Client: Which surface of the target does this antibody Fv cover?

Consultant: A patch of short helices and a connecting loop on an HTH cro/C1-type domain-containing protein from Gluconobacter. All structures and outcomes here are computed predictions, untested by experiment.

Client: The target sequence is: MPNLTKIIARNVKALRLERDLTISIFAAKAFLSEELVSEIEEGIHRPTPEELLQISEAFQISPSRLLSDH

The starting Fv is: VH: QVQLVQSGGGVVQPRRSLRLSCAASGFTMSDDPMHWVRQAPGKGLEWVAVISPSGLLKYYADSVKGRFTVSRDNSKNTLYLQMNSLRAEDTSVYYCARLLVAVDSSSSGEEYTDTWGQGTLVTVSS VL: QPVLTQPPSASGSPGQRVTISCSGSSSNIGKLYINWYQQLPGTAPKLLIYSNTNRPSGVPDRFSGSKSGTSASLAISGLQSEDEAVYYCAARVVSSTAHYVFGGGTKLTVL

Here is the predicted structure of the unmutated complex.
Amino acid sequence: MPNLTKIIARNVKALRLERDLTISIFAAKAFLSEELVSEIEEGIHRPTPEELLQISEAFQISPSRLLSDH
Amino acid sequence: QVQLVQSGGGVVQPRRSLRLSCAASGFTMSDDPMHWVRQAPGKGLEWVAVISPSGLLKYYADSVKGRFTVSRDNSKNTLYLQMNSLRAEDTSVYYCARLLVAVDSSSSGEEYTDTWGQGTLVTVSS
Amino acid sequence: QPVLTQPPSASGSPGQRVTISCSGSSSNIGKLYINWYQQLPGTAPKLLIYSNTNRPSGVPDRFSGSKSGTSASLAISGLQSEDEAVYYCAARVVSSTAHYVFGGGTKLTVL
């Protein structure tokens, strides 16, 4: 059964790659450390609500798209 | 040609307000965070503020928090700094900047670059 | 909050090699990607080095960056009179009080 941390990990990585962003560039746009971005994409770190907002702002999408398994 | 062109500086009295503008050309500003950096005469560089691509998230240095507001109008490709309650220690050249963006983010491109405005002098004196 | 410390001045003669150091708290600079800027009088800063060691296009290869443990360095070989400027180290940071930090700057004099 997929959990929310795995769903977010897959969505963040997919969105980043669709935009041809390196982890370094995406982390700068999101105001996050590169280490934290890597941990999120590996499913090790579940983003906090503020981190979800930072990520969705960097992608210019609604936060709900990060939580969707579609 | 990629550039940032600044305007809006000048001499103002303490506790007054001033708004700085920074217009981008040769690139779309809405893709990137934008920064303000200042430099007091004869002193080093001090980071002031950053704003997210959409303008929703804003972060400030403690020295200006509560007094300055960064904003952007992406339809005009322009960045702003509203400076309220100005103090003598706010006297500086103010730079807008786009920091550390990829020149080419494809598989061959990991080169980064900056774009800086020319600087705008703000003098706060009684 | 991170602090980047630089010597206030450095000097060298034409043709020599000079290094400028940048240090911080031991745990902080070890995790940071250090950028270097040159500021000529009356001009905006210019990016010389990003991510510790990388040189953007148009920057001469006599400028080089390195990082070892708790210290980063900018080296300038073949020193020229036009290298007389102030040099800043800087880094993107993630904190409640700052998102980018600069060192205090090092004024390089070419003798």
């Amino acid at each position: 059964m997929p959990n929310l941390t795995k769903i977010i990990a897959r969505n963040v990585k997919a969105l980043r790659l669709e935009r041809d962003l390196t982890i370094s560039i995406f982390a700068a746009k999101a105001f996050l450390s590169e280490e934290l971005v890597s941990e999120i994409e590996e499913g090790i770190h579940r983003p906090t609500p503020e981190e979800l907002l930072q990520i969705s702002e960097a992608f210019q999408i609604s936060p709900s798209r990060l939580l969707s398994d579609h | 040609q990629v550039q940032l062109v600044q305007s809006g500086g000048g001499v103002v009295q303490p506790r007054r307000s001033l708004r700085l503008s920074c217009a981008a050309s040769g690139f779309t500003m809405s893709d990137d965070p934008m920064h303000w950096v200042r430099q007091a005469p004869g002193k080093g560089l001090e980071w002031v503020a950053v704003i997210s691509p959409s303008g929703l998230l804003k972060y400030y240095a403690d020295s200006v928090k509560g007094r300055f507001t960064v904003s952007r109008d992406n339809s005009k490709n322009t960045l702003y700094l509203q400076m309220n309650s100005l103090r003598a220690e706010d006297t500086s050249v103010y730079y807008c900047a786009r920091l550390l963006v990829a020149v080419d983010s494809s598989s061959s491109g990991e080169e980064y670059t900056d774009t800086w405005g020319q600087g705008t002098l703000v003098t706060v004196s009684s | 909050q991170p602090v980047l410390t630089q010597p206030p001045s450095a000097s060298g003669s034409p043709g020599q090699r000079v290094t400028i150091s940048c240090s911080g708290s031991s745990s902080n600079i070890g995790k940071l990607y250090i950028n270097w800027y040159q500021q000529l009088p009356g001009t905006a800063p210019k990016l010389l080095i990003y991510s510790n060691t990388n040189r953007p296009s148009g920057v001469p290869d006599r400028f080089s960056g390195s990082k070892s443990g708790t210290s980063a360095s900018l080296a300038i070989s073949g020193l020229q009179s036009e290298d007389e400027a102030v040099y800043y180290c800087a880094a993107r940071v993630v904190s409640s009080t700052a998102h980018y930090v600069f060192g205090g700057g090092t004024k390089l004099t070419v003798l």

I number each chain sequentially, writing H: for heavy, L: for light and no prefix for the target. How does the Fv sit?

Consultant: H:P33, H:V50, H:S52, H:L57, H:Y59 and L:H99 surround F31 in the target's loop. CDR-H2 also meets L53, Q54 and E57, CDR-H1 reaches K29, CDR-H3 covers I25, and the light chain contacts L32 and E34. This design is our first baseline.

Client: What does H:S52K in CDR-H2 do?

Consultant: It ranks far lower. The serine lies against F31, and with lysine the Fv has no reliable placement. A long, charged side chain probably cannot fit beside that ring.

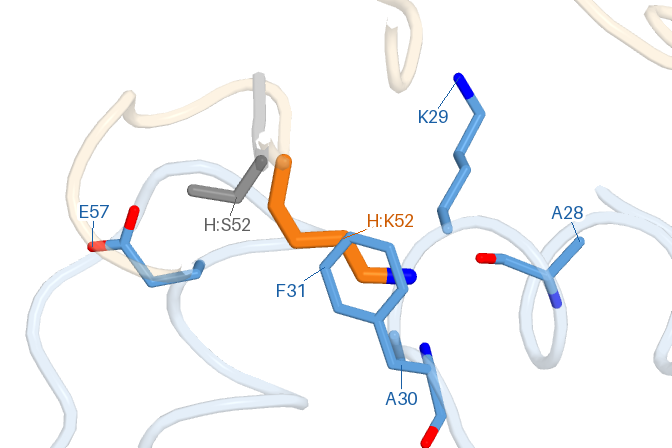
H:S52K overlaid on the earlier pose near K29, F31 and E57, with the old side chain gray, the new one orange and target residues blue. Only one of the repeated predictions is pictured each time, with dashes for its possible hydrogen bonds; the text counts only contacts that most of the models share.

Client: And H:V50Y/H:Y112D/L:Y33L?

Consultant: That variant comes out behind in the prediction. The original residues touch F31, I25 and E34, respectively, but the new pose is too uncertain to read. No single substitution can be blamed.

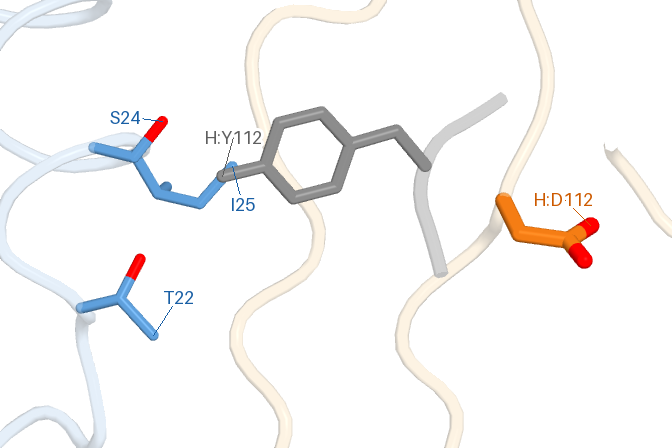
H:Y112D overlaid on the earlier pose near T22, S24 and I25.

Client: How about H:S30Q/H:L56W/L:V94F?

Consultant: It is inferior by the score. In the baseline, H:S30 hydrogen-bonds to Q60 through backbone, H:L56 meets L53 and E57, and L:V94 meets L32. All three grow, so crowding is plausible, but there is no dependable pose to check.

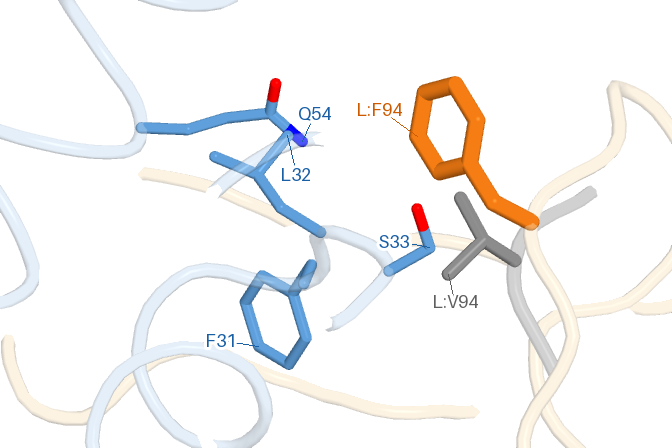
L:V94F with F31, L32, S33 and Q54.

Client: What happens with H:V103R in CDR-H3?

Consultant: It is predicted to boost binding and becomes the baseline. Neither valine nor arginine holds a steady target contact here, so the contacts do not explain the gain.

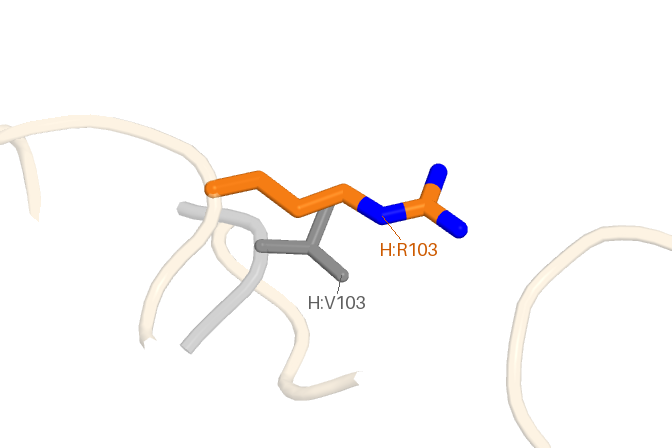
H:V103R, with no target residue close enough to draw.

Client: What about H:S52D/H:G55H/H:Y59Q, all in CDR-H2?

Consultant: The variant falls far behind in the prediction. In the baseline, H:S52 and H:Y59 flank F31 and hydrogen-bond to E57 and Q54, respectively, while H:G55 grazes E57. The new placement is uncertain. Aspartate might repel E57, and glutamine removes an aromatic partner for F31, but these effects are not separated.

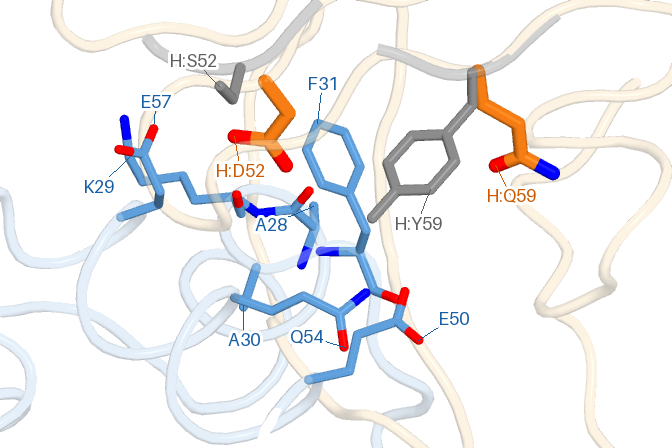
H:S52D and H:Y59Q overlaid on the earlier pose near F31, Q54 and E57.

Client: And H:P33V/H:L100I/L:H99M?

Consultant: This ranks higher, and all three carry forward. H:V33 keeps proline's contact with F31 but leaves K29, H:I100 loses a faint touch on I25, and L:M99 stays against F31, which L:V94 now joins. A better nonpolar fit around the ring may outweigh losing the H:D32 salt bridge to K29, the H:L56 contact with L53 and an L:Y33 hydrogen bond to E34. Credit belongs to the set.

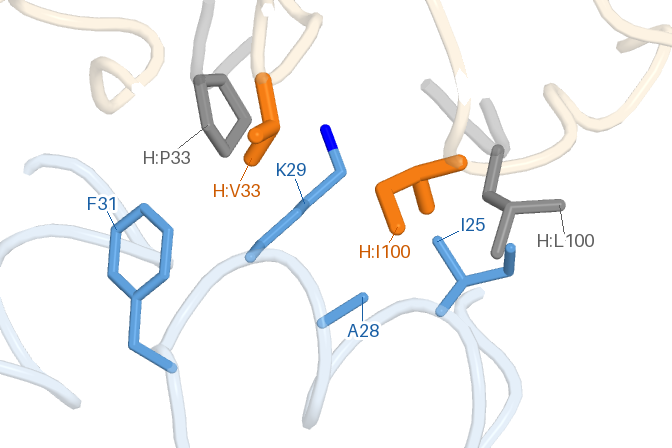
H:P33V and H:L100I with I25, A28, K29 and F31.

Client: What does H:I51M do?

Consultant: It is predicted to diminish binding sharply. Both residues only brush F31, so contacts leave this unexplained. The branched isoleucine may support the shape of CDR-H2.

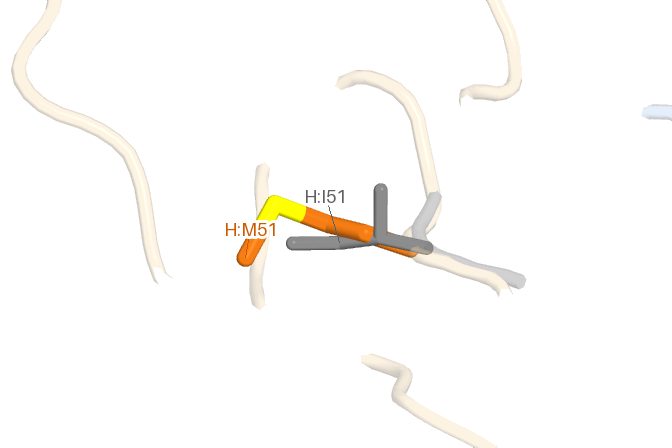
H:I51M, with no target residue near enough to show.

Client: And H:V50Y on its own?

Consultant: It is far inferior by the score. Tyrosine still touches F31, but the pose shifts. L:R92 and L:Y100 pick up F31, while H:S52 and H:L57 lose it and H:L56 leaves E57. The larger side chain seems to pry CDR-H2 away.

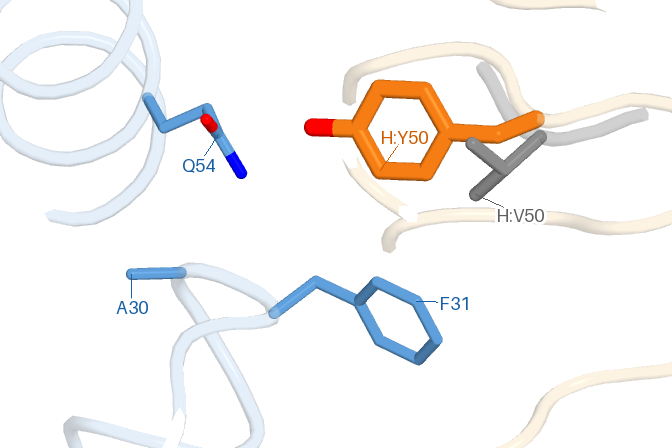
H:V50Y near A30, F31 and Q54, with the old binder overlaid on the new pose.

Client: How does H:D31E/H:S54A/H:L56F fare?

Consultant: It ranks about level, so the baseline stays. Where aspartate skims K29, the longer H:E31 forms a salt bridge and a backbone hydrogen bond. H:A54 gives up serine's hydrogen bond to E57, and H:F56 rests against E57 as leucine does. The effects may cancel, or each may be small.

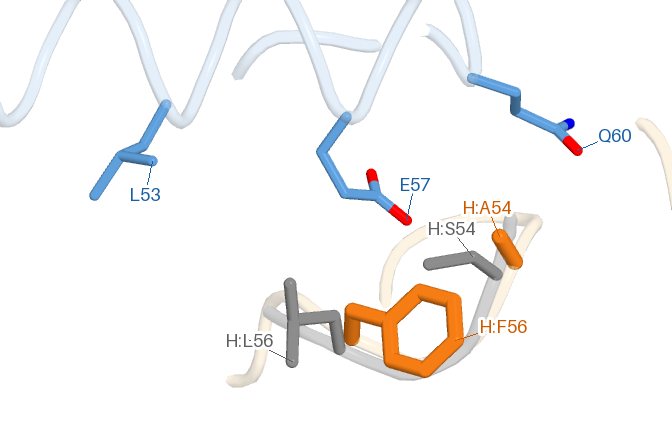
H:L56F and H:S54A with L53, E57 and Q60.

Client: What about H:L57I/H:T113F/L:M99H?

Consultant: It ranks much lower, with a shifted pose. H:I57 keeps F31 and E57 but trades Q54 for L53, and position H:113 has no steady contact either way. The restored L:H99 hardly reaches F31, and L:V94 loses it. Looser enclosure of the ring is a likely cause, though no substitution is isolated.

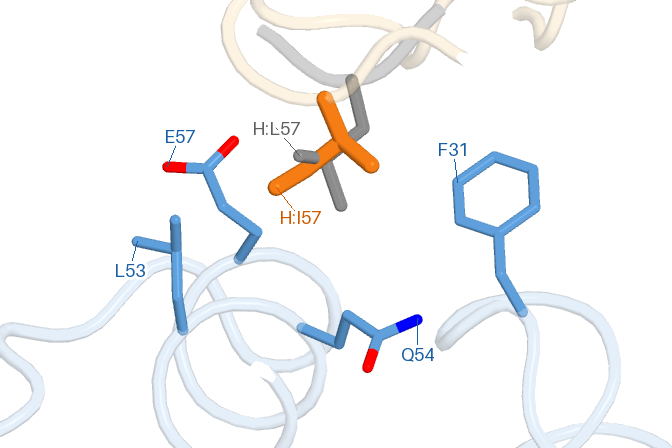
H:L57I with F31, L53, Q54 and E57.

Client: And H:V33Q in CDR-H1?

Consultant: It comes out ahead in the prediction and is the new baseline. Glutamine keeps valine's contact with F31 and adds a hydrogen bond to the A28 backbone. Its methylenes can lie against the ring while its amide reaches a polar partner, which probably accounts for the gain.

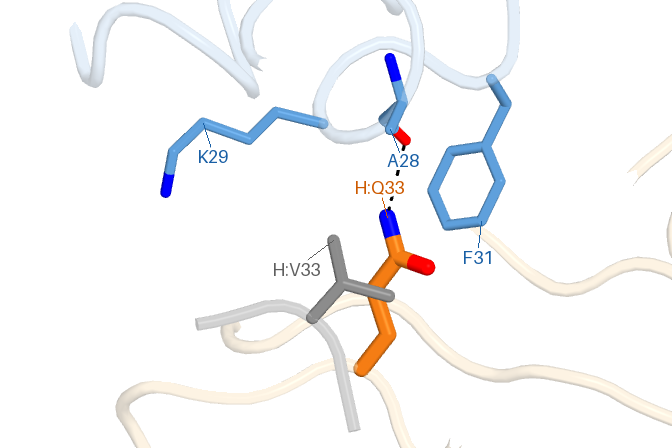
H:V33Q with A28, K29 and F31.

Client: What does H:Y59R do?

Consultant: It is predicted to diminish binding greatly. Arginine still touches F31 and forms a salt bridge with E50, but tyrosine's hydrogen bond to Q54 disappears. The charge pair apparently cannot replace that bond and the aromatic ring.

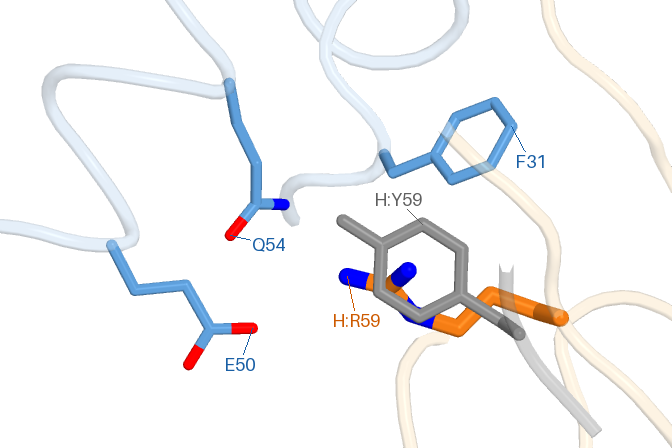
H:Y59R with F31, E50 and Q54.

Client: How about H:L56I/H:L57T/H:G109A?

Consultant: That comes out far behind in the prediction. H:I56 stays against E57, and position H:109 has no steady contact before or after. H:T57 keeps F31 but swaps leucine's packing against Q54 and E57 for a hydrogen bond to E57. Lost nonpolar coverage may matter, though either other substitution could contribute.

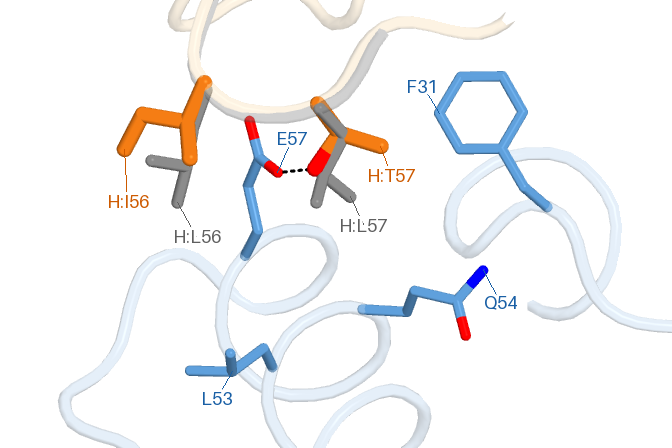
H:L57T and H:L56I with F31, L53, Q54 and E57.

Client: And H:D104N in CDR-H3?

Consultant: It is essentially unchanged by the score and is not kept. Aspartate's marginal contact with I25 goes, as does the L:V94 contact with S33. The charge here seems unimportant.

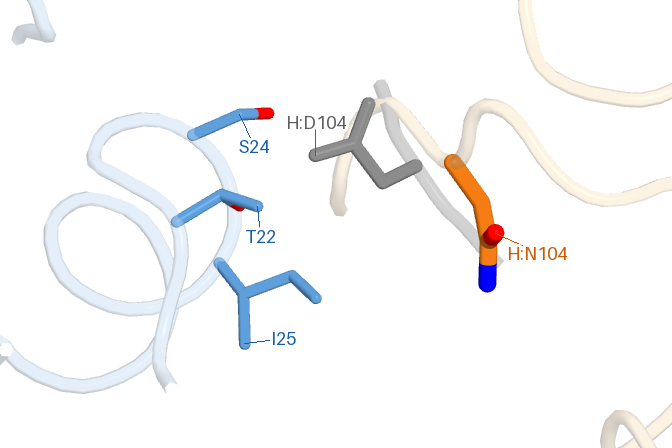
H:D104N with T22, S24 and I25.

Client: What happens with H:S54L?

Consultant: It ties in the prediction, so serine stays. Instead of serine's hydrogen bond to E57, leucine makes one through backbone and leans against E57 and Q60. Together with the alanine variant, this suggests a tolerant position.

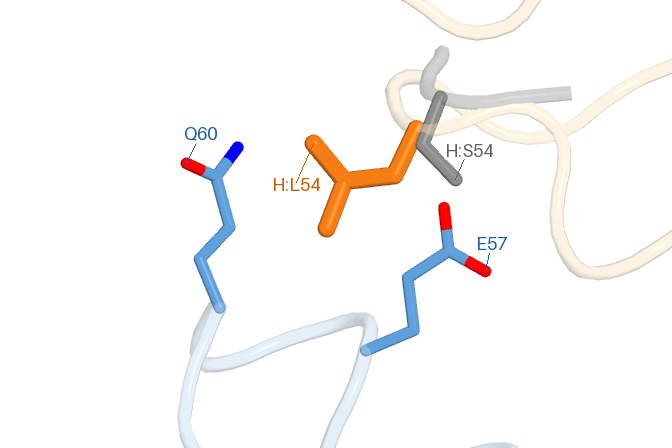
H:S54L with E57 and Q60.

Client: Which design is best overall?

Consultant: The one carrying H:P33Q/H:L100I/H:V103R/L:H99M. It ranks far higher than the start, and its interface is confidently predicted.

Its sequences are: VH: QVQLVQSGGGVVQPRRSLRLSCAASGFTMSDDQMHWVRQAPGKGLEWVAVISPSGLLKYYADSVKGRFTVSRDNSKNTLYLQMNSLRAEDTSVYYCARLIVARDSSSSGEEYTDTWGQGTLVTVSS VL: QPVLTQPPSASGSPGQRVTISCSGSSSNIGKLYINWYQQLPGTAPKLLIYSNTNRPSGVPDRFSGSKSGTSASLAISGLQSEDEAVYYCAARVVSSTAMYVFGGGTKLTVL

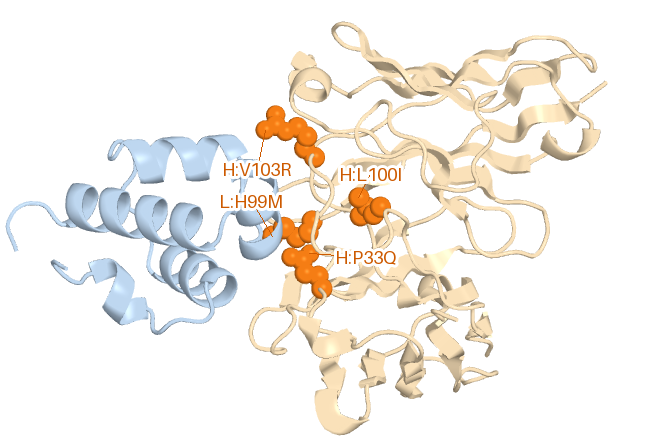
The whole final complex, with the target pale blue, the binder pale orange and side chains that differ from the start as orange spheres.

Client: So what does this target want from a binder?

Consultant: The predictions favor a close-fitting cradle for F31: small residues at H:50 and H:52, leucine at H:57, tyrosine at H:59 bonding to Q54, and glutamine at H:33 bonding to the A28 backbone. Methionine at L:99 completes it, though its support comes only from combined substitutions. Around this, H:A102 covers I25, L:R92 and L:V94 hold L32, and L:Y33 meets E34. Arginine is favored at H:103, although its backbone hydrogen bond to S24 in the final model does not explain why that side chain helps. H:54 and H:104 tolerate the changes tried.

The predictions argue against bulk at H:50, charge at H:52 and methionine in place of H:I51, and both variants that replace H:L57 fare poorly. New salt bridges to K29 or E50 bring no net gain in these variants, so preserving the fit around F31 comes first.